An arginine stands out among the leucines of a mostly helical patch on the target, a STAS domain protein from Streptomyces. The binder designed against this patch is an antibody Fv. All structures and binding outcomes here are computed, and none is measured.

Target sequence: MNADRYDYLDLVTTVDGSGVARIRLGGELDWETADDLTAAARSCLTADPPPRRLRLDCAGLTLCDSLGLAALLMIHRKAGETGTPLHLDNRPPLLDRLLELTGTAYLFATAEEAGGRMAAAEQAAATRPAPPPPPSS

Starting design: VH: QVQLVQSGAEVKKPGASVKVSCKASGYTFTVFFMNWMRQAPGQGLEWMGWILPMLGITKYADKFQGRVTFTLDTSISTAYMELSRLRSDDTAVYYCARMVVDRMALDYWGQGTLVTVSS VL: DVVMTQSPLSLPVTLGQPASISCRSSQSLFDPLLKTYLHWYLQKPGQSPQLLIYKVSNRYSGVPDRFSGSGSGTDFTLKISRVEAEDVGVYYCMQADVIPLTFGQGTKLEIK

Structure prediction before any mutation:
């Protein structure tokens, strides 16, 4: 049988001399592989000493499903809890489209984009009641 | 066995508010968008918006902006939809449904909650 | 908003015969990267909707192979090769390519 797809995620983790942790993603981020990425990112974020920043190189990412997106969002949350800047580098168009469609793209915006989005969100919030805060309990 | 179990039917007067609950089980509540739809008697389905429980990110359909609020209690894996300033044309069955974001599809639905608005 | 138009709105069918339901969108539902987020749901009498077909042609888990979906652009079709008594209900198409999510008006399938 010629199986056209094999769920596979290649992860290459490095930490450079300046304290930047990098995880290079190659393949499919889905229900079978999401835990591998989450584990690798958690290991980087909880290192001693912790990294100055975490970069996920997404150039080789070919698929992202619901649990793949959930993994990225959990890593974003964990990085925020530890004060570690998170970057999604080289996002392929399929990932950008998914993030835009779900309204989550602003969580991974560059410093320039984050500044612009934050300003717009602050102005909208000042003109009407804010929605309830995110649940954390 | 994913399940979404909603609160029971409600009867309200015009001008009141209603809060419908949707308790999730069988999956990681915080990582899937929860959607709300309604269906007026004899009518089709209408999307009201969604919330992502992990971050509290909401999107409301323009028609309901300013009258609807989605909230959560993650400690009991429960989503809430509150609709204020009720009118008789808000009479409908209200549904919650989980979204699979790679497909943008609603794969599990609650059983529905009938809200009747009458004087 | 994307308007989804179904036909027919009422579909009486003899048991064991095929059925076909059309869904047309007011704009093309093409995404070159993620294809088309056009889905079909069945709402059986007294029940909530259930997912049948996602992304035009993919059967959801547990859906019998007598159900199939096809189409592209603005024109989509759900087919049932041999209608069974359990297939009675209202069928809805839905698009999720554009926010807000929008449904067709529904097609009520009945056994005659």
């Amino acid at each position: 049988m010629n199986a056209d797809r094999y769920d596979y995620l290649d992860l290459v983790t490095t930490v450079d001399g300046s304290g930047v942790a990098r995880i290079r993603l190659g393949g499919e981020l889905d229900w079978e592989t999401a835990d591998d990425l989450t584990a690798a990112a958690r290991s980087c974020l909880t290192a001693d000493p912790p990294p100055r920043r975490l970069r996920l190189d997404c150039a080789g990412l070919t698929l992202c499903d619901s649990l793949g997106l959930a993994a990225l969002l959990m890593i974003h949350r964990k990085a925020g809890e530890t004060g570690t800047p998170l970057h999604l580098d080289n996002r392929p168009p399929l990932l950008d489209r998914l993030l835009e469609l779900t309204g989550t793209a602003y969580l991974f915006a560059t410093a320039e984009e984050a500044g612009g989005r934050m300003a717009a969100a602050e102005q909208a919030a000042a003109t009407r009641p804010a929605p309830p805060p995110p649940p954390s309990s | 066995q994913v399940q979404l179990v909603q609160s029971g039917a409600e009867v309200k007067k015009p001008g009141a508010s209603v809060k419908v609950s949707c308790k999730a089980s069988g999956y990681t509540f915080t990582v899937f968008f929860m959607n709300w739809m309604r269906q007026a008697p004899g009518q089709g389905l209408e999307w009201m918006g969604w919330i992502l429980p992990m971050l509290g990110i909401t999107k409301y359909a323009d028609k309901f902006q300013g009258r609807v609020t989605f909230t959560l209690d993650t400690s009991i894996s429960t989503a809430y939809m509150e609709l204020s300033r009720l009118r008789s044309d808000d009479t409908a069955v209200y549904y919650c449904a989980r979204m699979v974001v790679d497909r943008m599809a609603l794969d599990y639905w609650g059983q529905g909650t009938l809200v009747t608005v009458s004087s | 908003d994307v308007v989804m138009t179904q036909s027919p709105l009422s579909l009486p069918v003899t048991l064991g015969q095929p059925a076909s339901i059309s869904c047309r969108s007011s704009q093309s539902l093409f995404d070159p990267l993620l294809k088309t987020y056009l889905h079909w749901y069945l709402q059986k009498p007294g029940q909530s909707p259930q997912l049948l077909i996602y992304k035009v042609s993919n059967r959801y888990s547990g859906v019998p192979d007598r159900f199939s979906g096809s189409g592209s652009g603005t024109d989509f079709t759900l087919k049932i090769s041999r209608v069974e008594a359990e297939d009675v209900g209202v069928y809805y198409c839905m698009q999720a390519d554009v926010i807000p999510l929008t449904f067709g008006q529904g097609t009520k399938l009945e056994i005659k």

Binder residues carry VH or VL, and all others belong to the target. Numbering runs sequentially along each chain and follows no antibody scheme. Each round mutates the best design so far and is compared with it.

## Round 1: VH D102T

VH Asp102, in CDR-H3, rests against the target's Asp65. What happens when threonine takes its place?

The variant ranks worse, and the aspartate stays. No reliable pose emerges, so the contacts cannot explain why separating two acids fails to help.

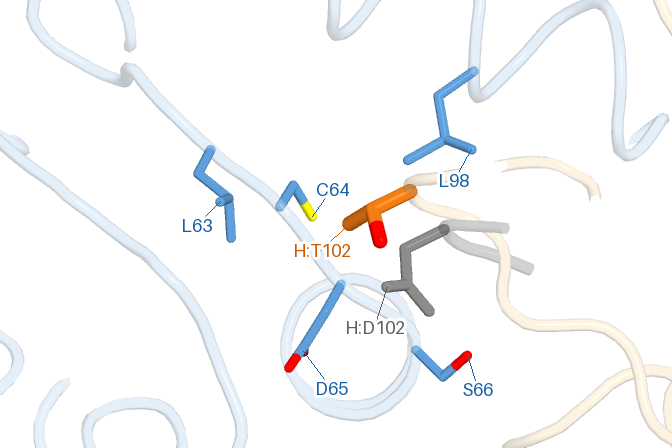
VH D102T near target Asp65 and Ser66, with the old side chain gray, the new one orange and target residues blue. These views use one predicted model apiece and draw its polar contacts as dashes; the description keeps to bonds found in a majority of the models.

## Round 2: VH D102N

Asparagine keeps the shape of VH Asp102 beside Asp65 but drops its charge. How does it compare?

It is also predicted to bind worse, again without a dependable pose. Since both neutral replacements fall short, the carboxylate itself may matter, perhaps for the conformation of the loop.

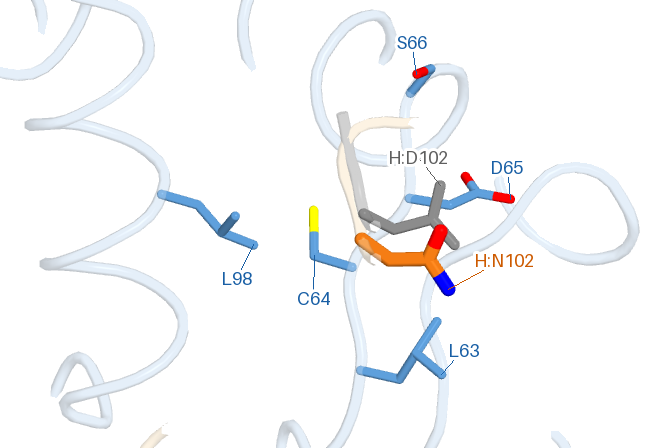
VH D102N beside target Cys64, Asp65 and Ser66.

## Round 3: VH V101H

VH Val101 in CDR-H3 touches Ser66, Leu69 and Thr102, and makes a backbone hydrogen bond to Ser66. What does histidine do here?

The mutation is predicted to diminish binding and is dropped. The variant's placement is uncertain, but a larger, polar ring plausibly fits badly where a compact hydrophobic residue lets the backbone come close.

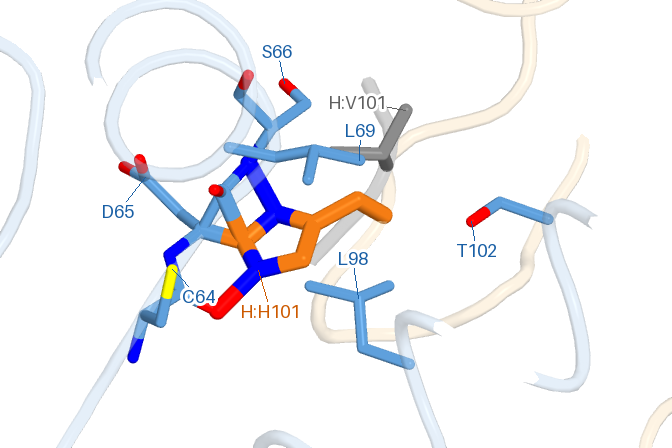
VH V101H among target Ser66, Leu69, Leu98 and Thr102.

## Round 4: VL K35P

VL Lys35, in CDR-L1, makes no consistent contact with the target. What follows from changing it to proline?

The variant ranks far better and becomes the best design so far. The proline lies against Leu94 and the pose shifts: VH Val101 gains contact with Asp65, while VL Asp31 loses its salt bridge to Arg97. Proline may help by adding hydrophobic contact, stiffening the loop or removing a positive charge near Arg97, and this mutation cannot separate those effects.

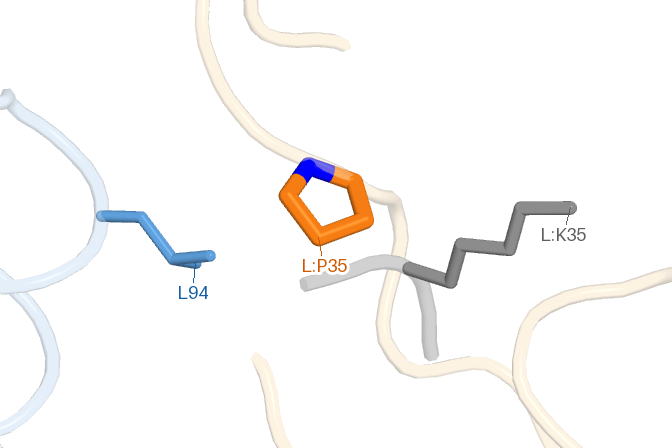
VL K35P with target Leu94.

## Round 5: VH L55G

With VL Pro35 carried forward, VH Leu55 in CDR-H2 leans on Leu73. How does the design respond to glycine there?

It is predicted to bind far worse, so the leucine stays. No clear pose results. Glycine probably both gives up the hydrophobic contact with Leu73 and loosens the loop.

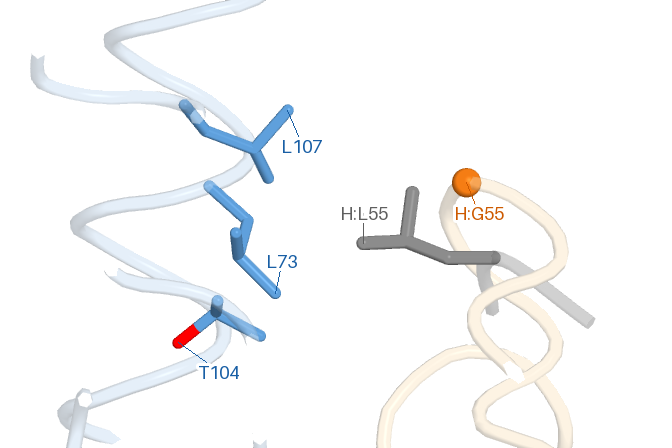
VH L55G near target Leu73, Thr104 and Leu107.

## Round 6: VH M54H

The neighbouring VH Met54 lies across Ala70 and Leu73. What is the effect of histidine?

The mutation is predicted to be severely damaging and is set aside. The complex cannot be modelled with confidence, but this nonpolar stretch of helix likely suits a flexible methionine better than a rigid, polar ring.

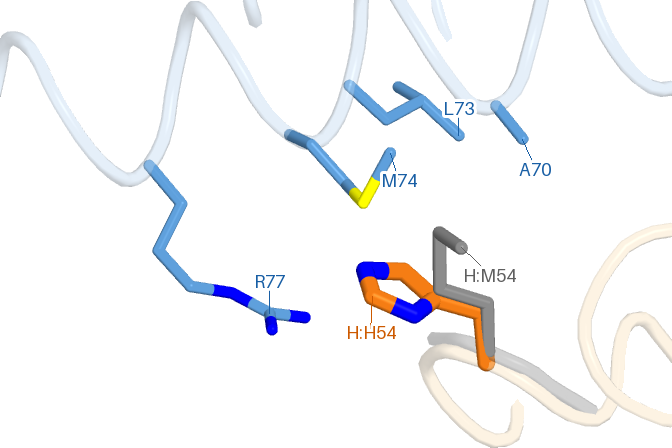
VH M54H, laid onto the earlier design's pose, with target Ala70, Leu73, Met74 and Arg77.

## Round 7: VL L34W

VL Leu34 in CDR-L1 meets Pro93, Leu94 and Arg97. How does tryptophan, a larger hydrophobic residue, fare?

The variant is a far poorer predicted binder and is not kept. Its pose is unresolved, though the indole may simply be too bulky for the space that leucine occupies.

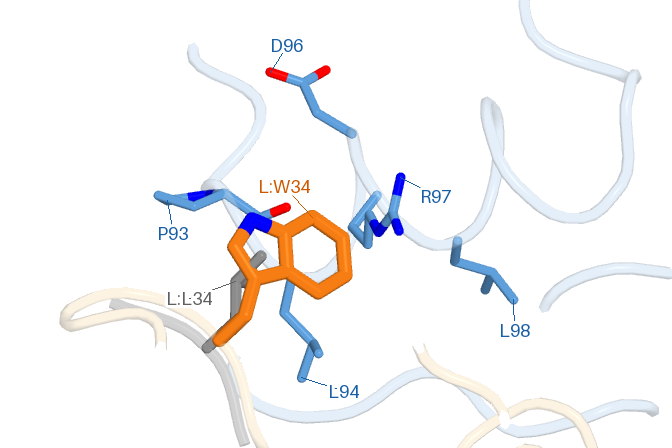
VL L34W, laid onto the earlier design's pose, with target Pro93, Leu94 and Arg97.

## Round 8: VL I99M

VL Ile99, in CDR-L3, sits against Leu101. What comes of exchanging it for methionine?

The mutation is predicted to be advantageous and joins VL K35P in the best design so far. Methionine only grazes Leu101, so the contacts do not explain the gain. An unbranched side chain might let the loop settle more comfortably.

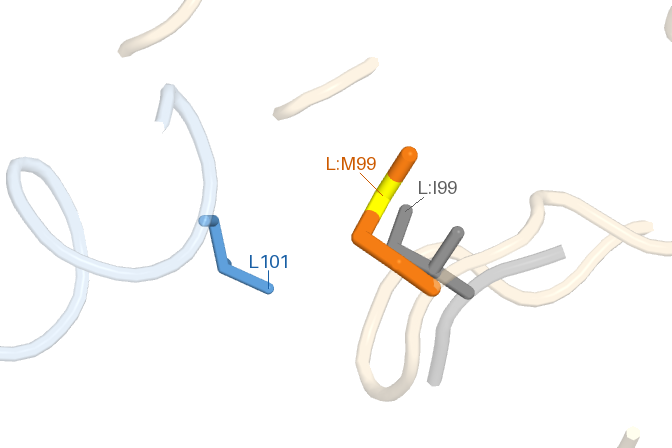
VL I99M beside target Leu101.

## Round 9: VL D97N

VL Asp97 in CDR-L3 forms a salt bridge with the target's Arg97. What happens when the acid becomes an amide?

The variant ranks far worse, and the aspartate is retained. A backbone hydrogen bond to Arg97 replaces the salt bridge, and VL Asp31 pairs with the arginine instead. VH Trp50 loses Leu101, VH Val101 loses Asp65, and VL Leu34 loses Pro93. The charge pair from CDR-L3 seems to align the wider interface in a way that the one from CDR-L1 does not.

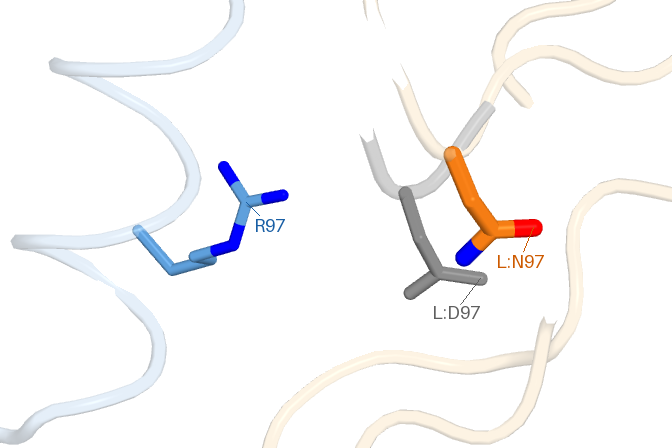
VL D97N with target Arg97.

## Round 10: VH F32L

VH Phe32, in CDR-H1, presses on Ser66. How does leucine compare with the aromatic ring?

The variant is predicted to bind far worse and is discarded. Leucine scarcely reaches Ser66. VH Trp50 parts from Leu101 and VL Leu34 from Pro93, while Arg97 switches its salt bridge from VL Asp97 to VL Asp31. The ring may act as a brace that positions both chains.

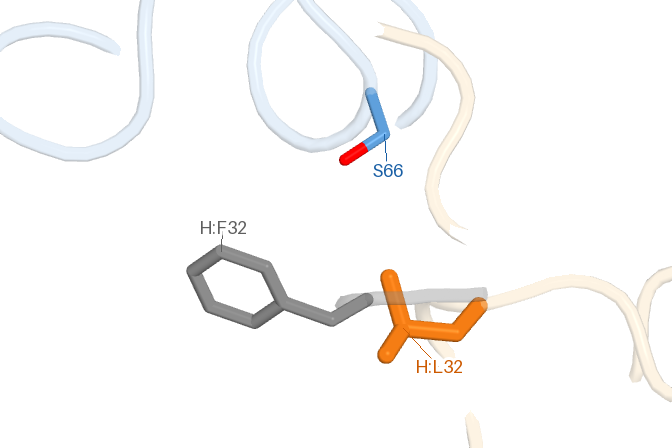
VH F32L beside target Ser66.

## Round 11: VH M99L

VH Met99 in CDR-H3 only brushes Ser66. What does leucine do at this position?

It is predicted to boost binding and is carried forward with the VL mutations. Contact with Ser66 remains marginal and offers no explanation. Leucine, being less flexible, may support the base of the loop better.

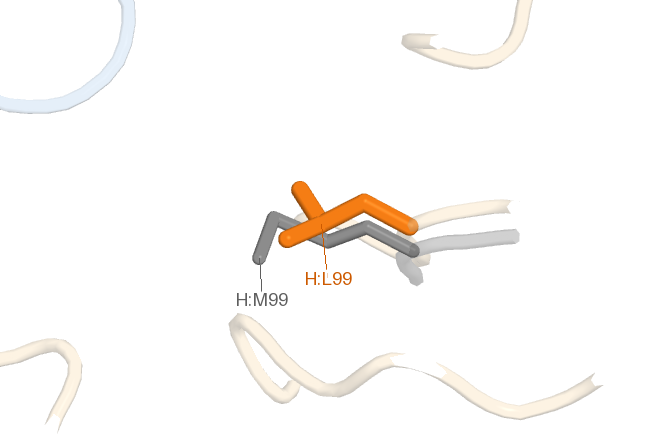
VH M99L, with no target residue close enough to be drawn.

## Round 12: VH F33W

VH Phe33 in CDR-H1 rests on Thr102. What follows when it grows into tryptophan?

The variant ranks far worse, so phenylalanine stays. Tryptophan reaches Leu69 and Thr104 as well as Thr102, and VH Met54 picks up Met74, but VH Val101 loses Asp65. The larger ring may gain its contacts at the cost of the fit of CDR-H3.

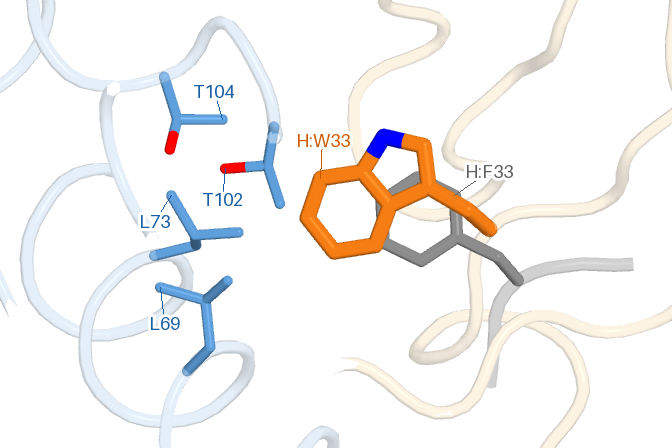
VH F33W among target Leu69, Leu73, Thr102 and Thr104.

## Round 13: VL L34K

VL Leu34 still touches Pro93, Leu94 and Arg97. How does lysine fare there?

The variant is a poorer predicted binder and is set aside. Lysine keeps only the contact with Arg97, bringing like charges together, while VH Met54 gains Met74. Repulsion and lost hydrophobic packing are the likely costs. Together with the tryptophan result, this suggests a need for a medium-sized nonpolar residue.

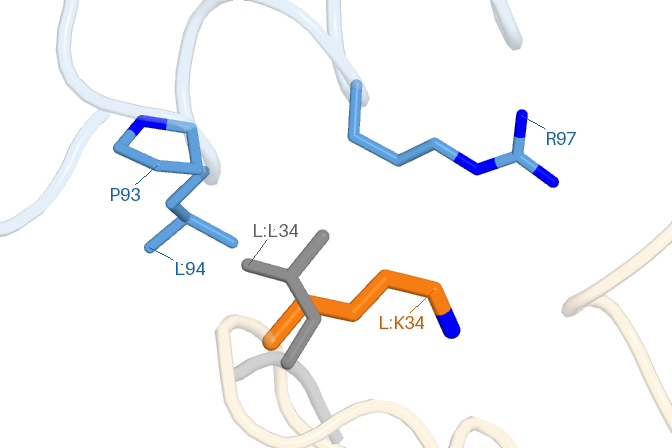
VL L34K near target Pro93, Leu94 and Arg97.

## Round 14: VH G56V

VH Gly56, in CDR-H2, has no lasting contact with the target. What is the effect of valine?

The mutation is predicted to be tolerated, ranking about the same, and the best design so far keeps its glycine. Valine finds no steady partner either, presumably because it lies outside the interface.

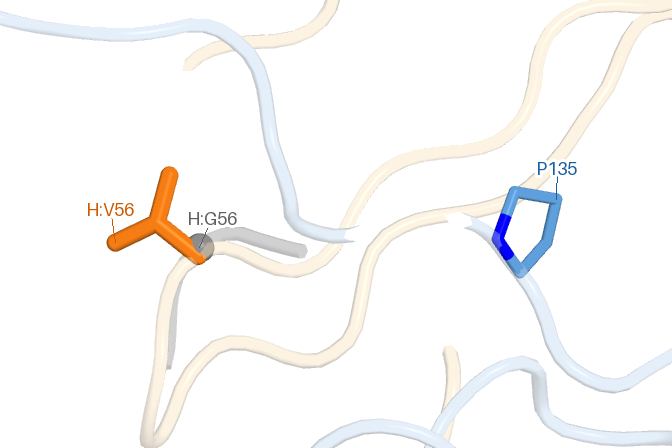
VH G56V with target Pro135.

## Round 15: VL A96E

VL Ala96 in CDR-L3 makes only glancing contact with Leu101. What happens with glutamate?

The mutation is predicted to diminish binding sharply and is dropped. There is no trustworthy pose to inspect, but a longer, charged side chain may be hard to accommodate in the nonpolar surroundings of Leu101.

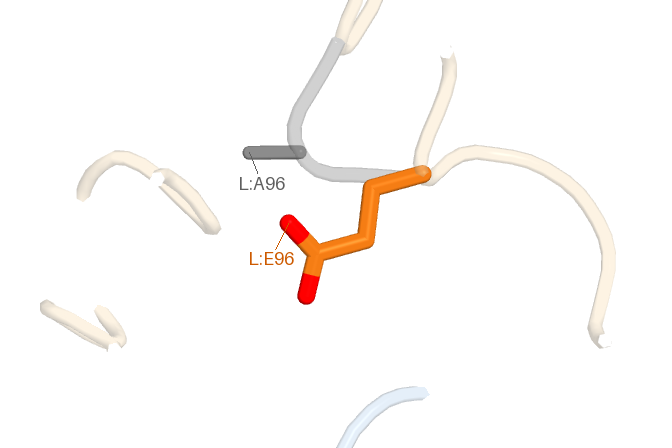
VL A96E, with no target residue near enough to appear.

## Round 16: VH L99N

VH Leu99 just skims Ser66. How does asparagine, similar in size but polar, compare?

The variant is predicted to bind far worse, with no settled pose, and leucine remains. Both methionine and leucine support a defined complex, which suggests that this position supplies hydrophobic packing within the antibody.

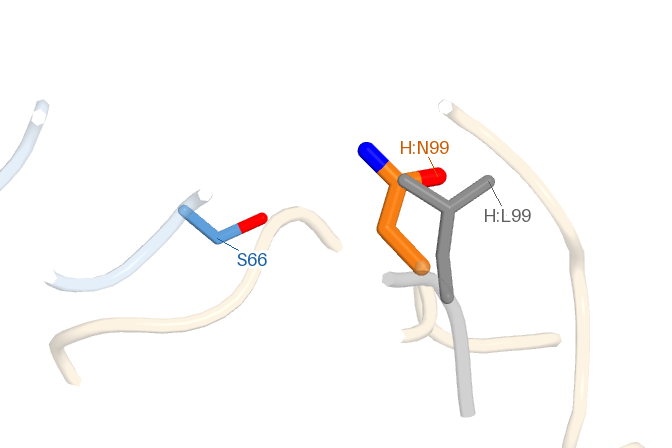
VH L99N near target Ser66.

## Round 17: VH F33D

What comes of replacing VH Phe33, whose ring lies on Thr102, with aspartate?

The mutation is predicted to be highly damaging and is not kept. The pose is uncertain, but a small acid probably loses the ring's packing and is costly to bury. With tryptophan also ranking far worse, both size and nonpolar character appear to count here.

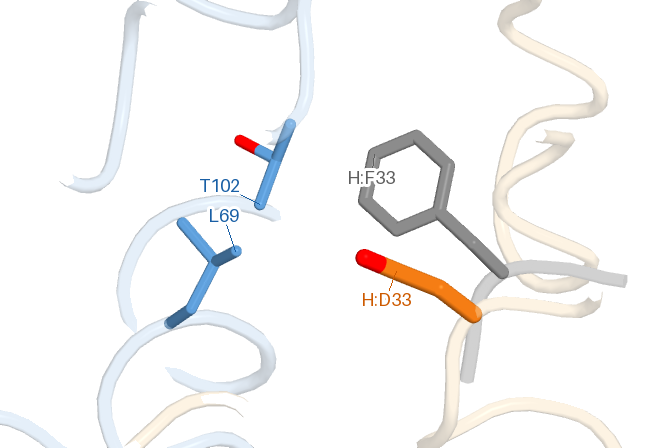
VH F33D with target Leu69 and Thr102.

## What the predictions favor

The best design overall carries VL K35P, VL I99M and VH M99L. It ranks far better than the start, and its interface is modelled with confidence.

Final design: VH: QVQLVQSGAEVKKPGASVKVSCKASGYTFTVFFMNWMRQAPGQGLEWMGWILPMLGITKYADKFQGRVTFTLDTSISTAYMELSRLRSDDTAVYYCARLVVDRMALDYWGQGTLVTVSS VL: DVVMTQSPLSLPVTLGQPASISCRSSQSLFDPLLPTYLHWYLQKPGQSPQLLIYKVSNRYSGVPDRFSGSGSGTDFTLKISRVEAEDVGVYYCMQADVMPLTFGQGTKLEIK

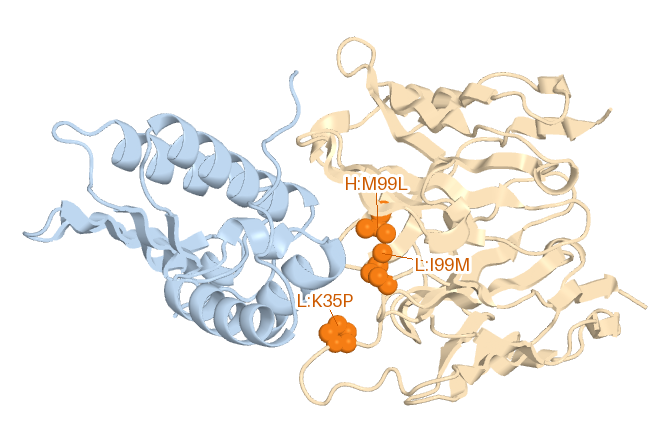
The whole final complex, with the target pale blue, the binder pale orange and the side chains that differ from the start as orange spheres.

The predictions favor a largely hydrophobic binding surface with a well-placed acid. At Arg97, they favor a salt bridge from VL Asp97, with VL Leu34 covering the arginine, Pro93 and Leu94. Leu101 is met by VH Trp50, VH Met104 and VL Tyr37, none of which is varied here. The helix bearing Ala70 and Leu73 suits the nonpolar VH Met54 and VH Leu55, and VH Met54 also makes a backbone hydrogen bond to Arg77.

Phenylalanine is preferred at VH 32 against Ser66 and at VH 33 against Thr102. Near Asp65 and Ser66, the preference is for compact VH Val101, with its backbone hydrogen bond, followed by VH Asp102. Positions with little direct contact matter too, favoring proline at VL 35, methionine at VL 99, leucine at VH 99 and alanine at VL 96.

The predictions argue against tryptophan at VH 33 or VL 34, smaller side chains at VH 32 or VH 55, and polar or charged residues at the hydrophobic positions. They also disfavor neutralizing VL Asp97 or VH Asp102, and placing a positive charge beside the target's Arg97.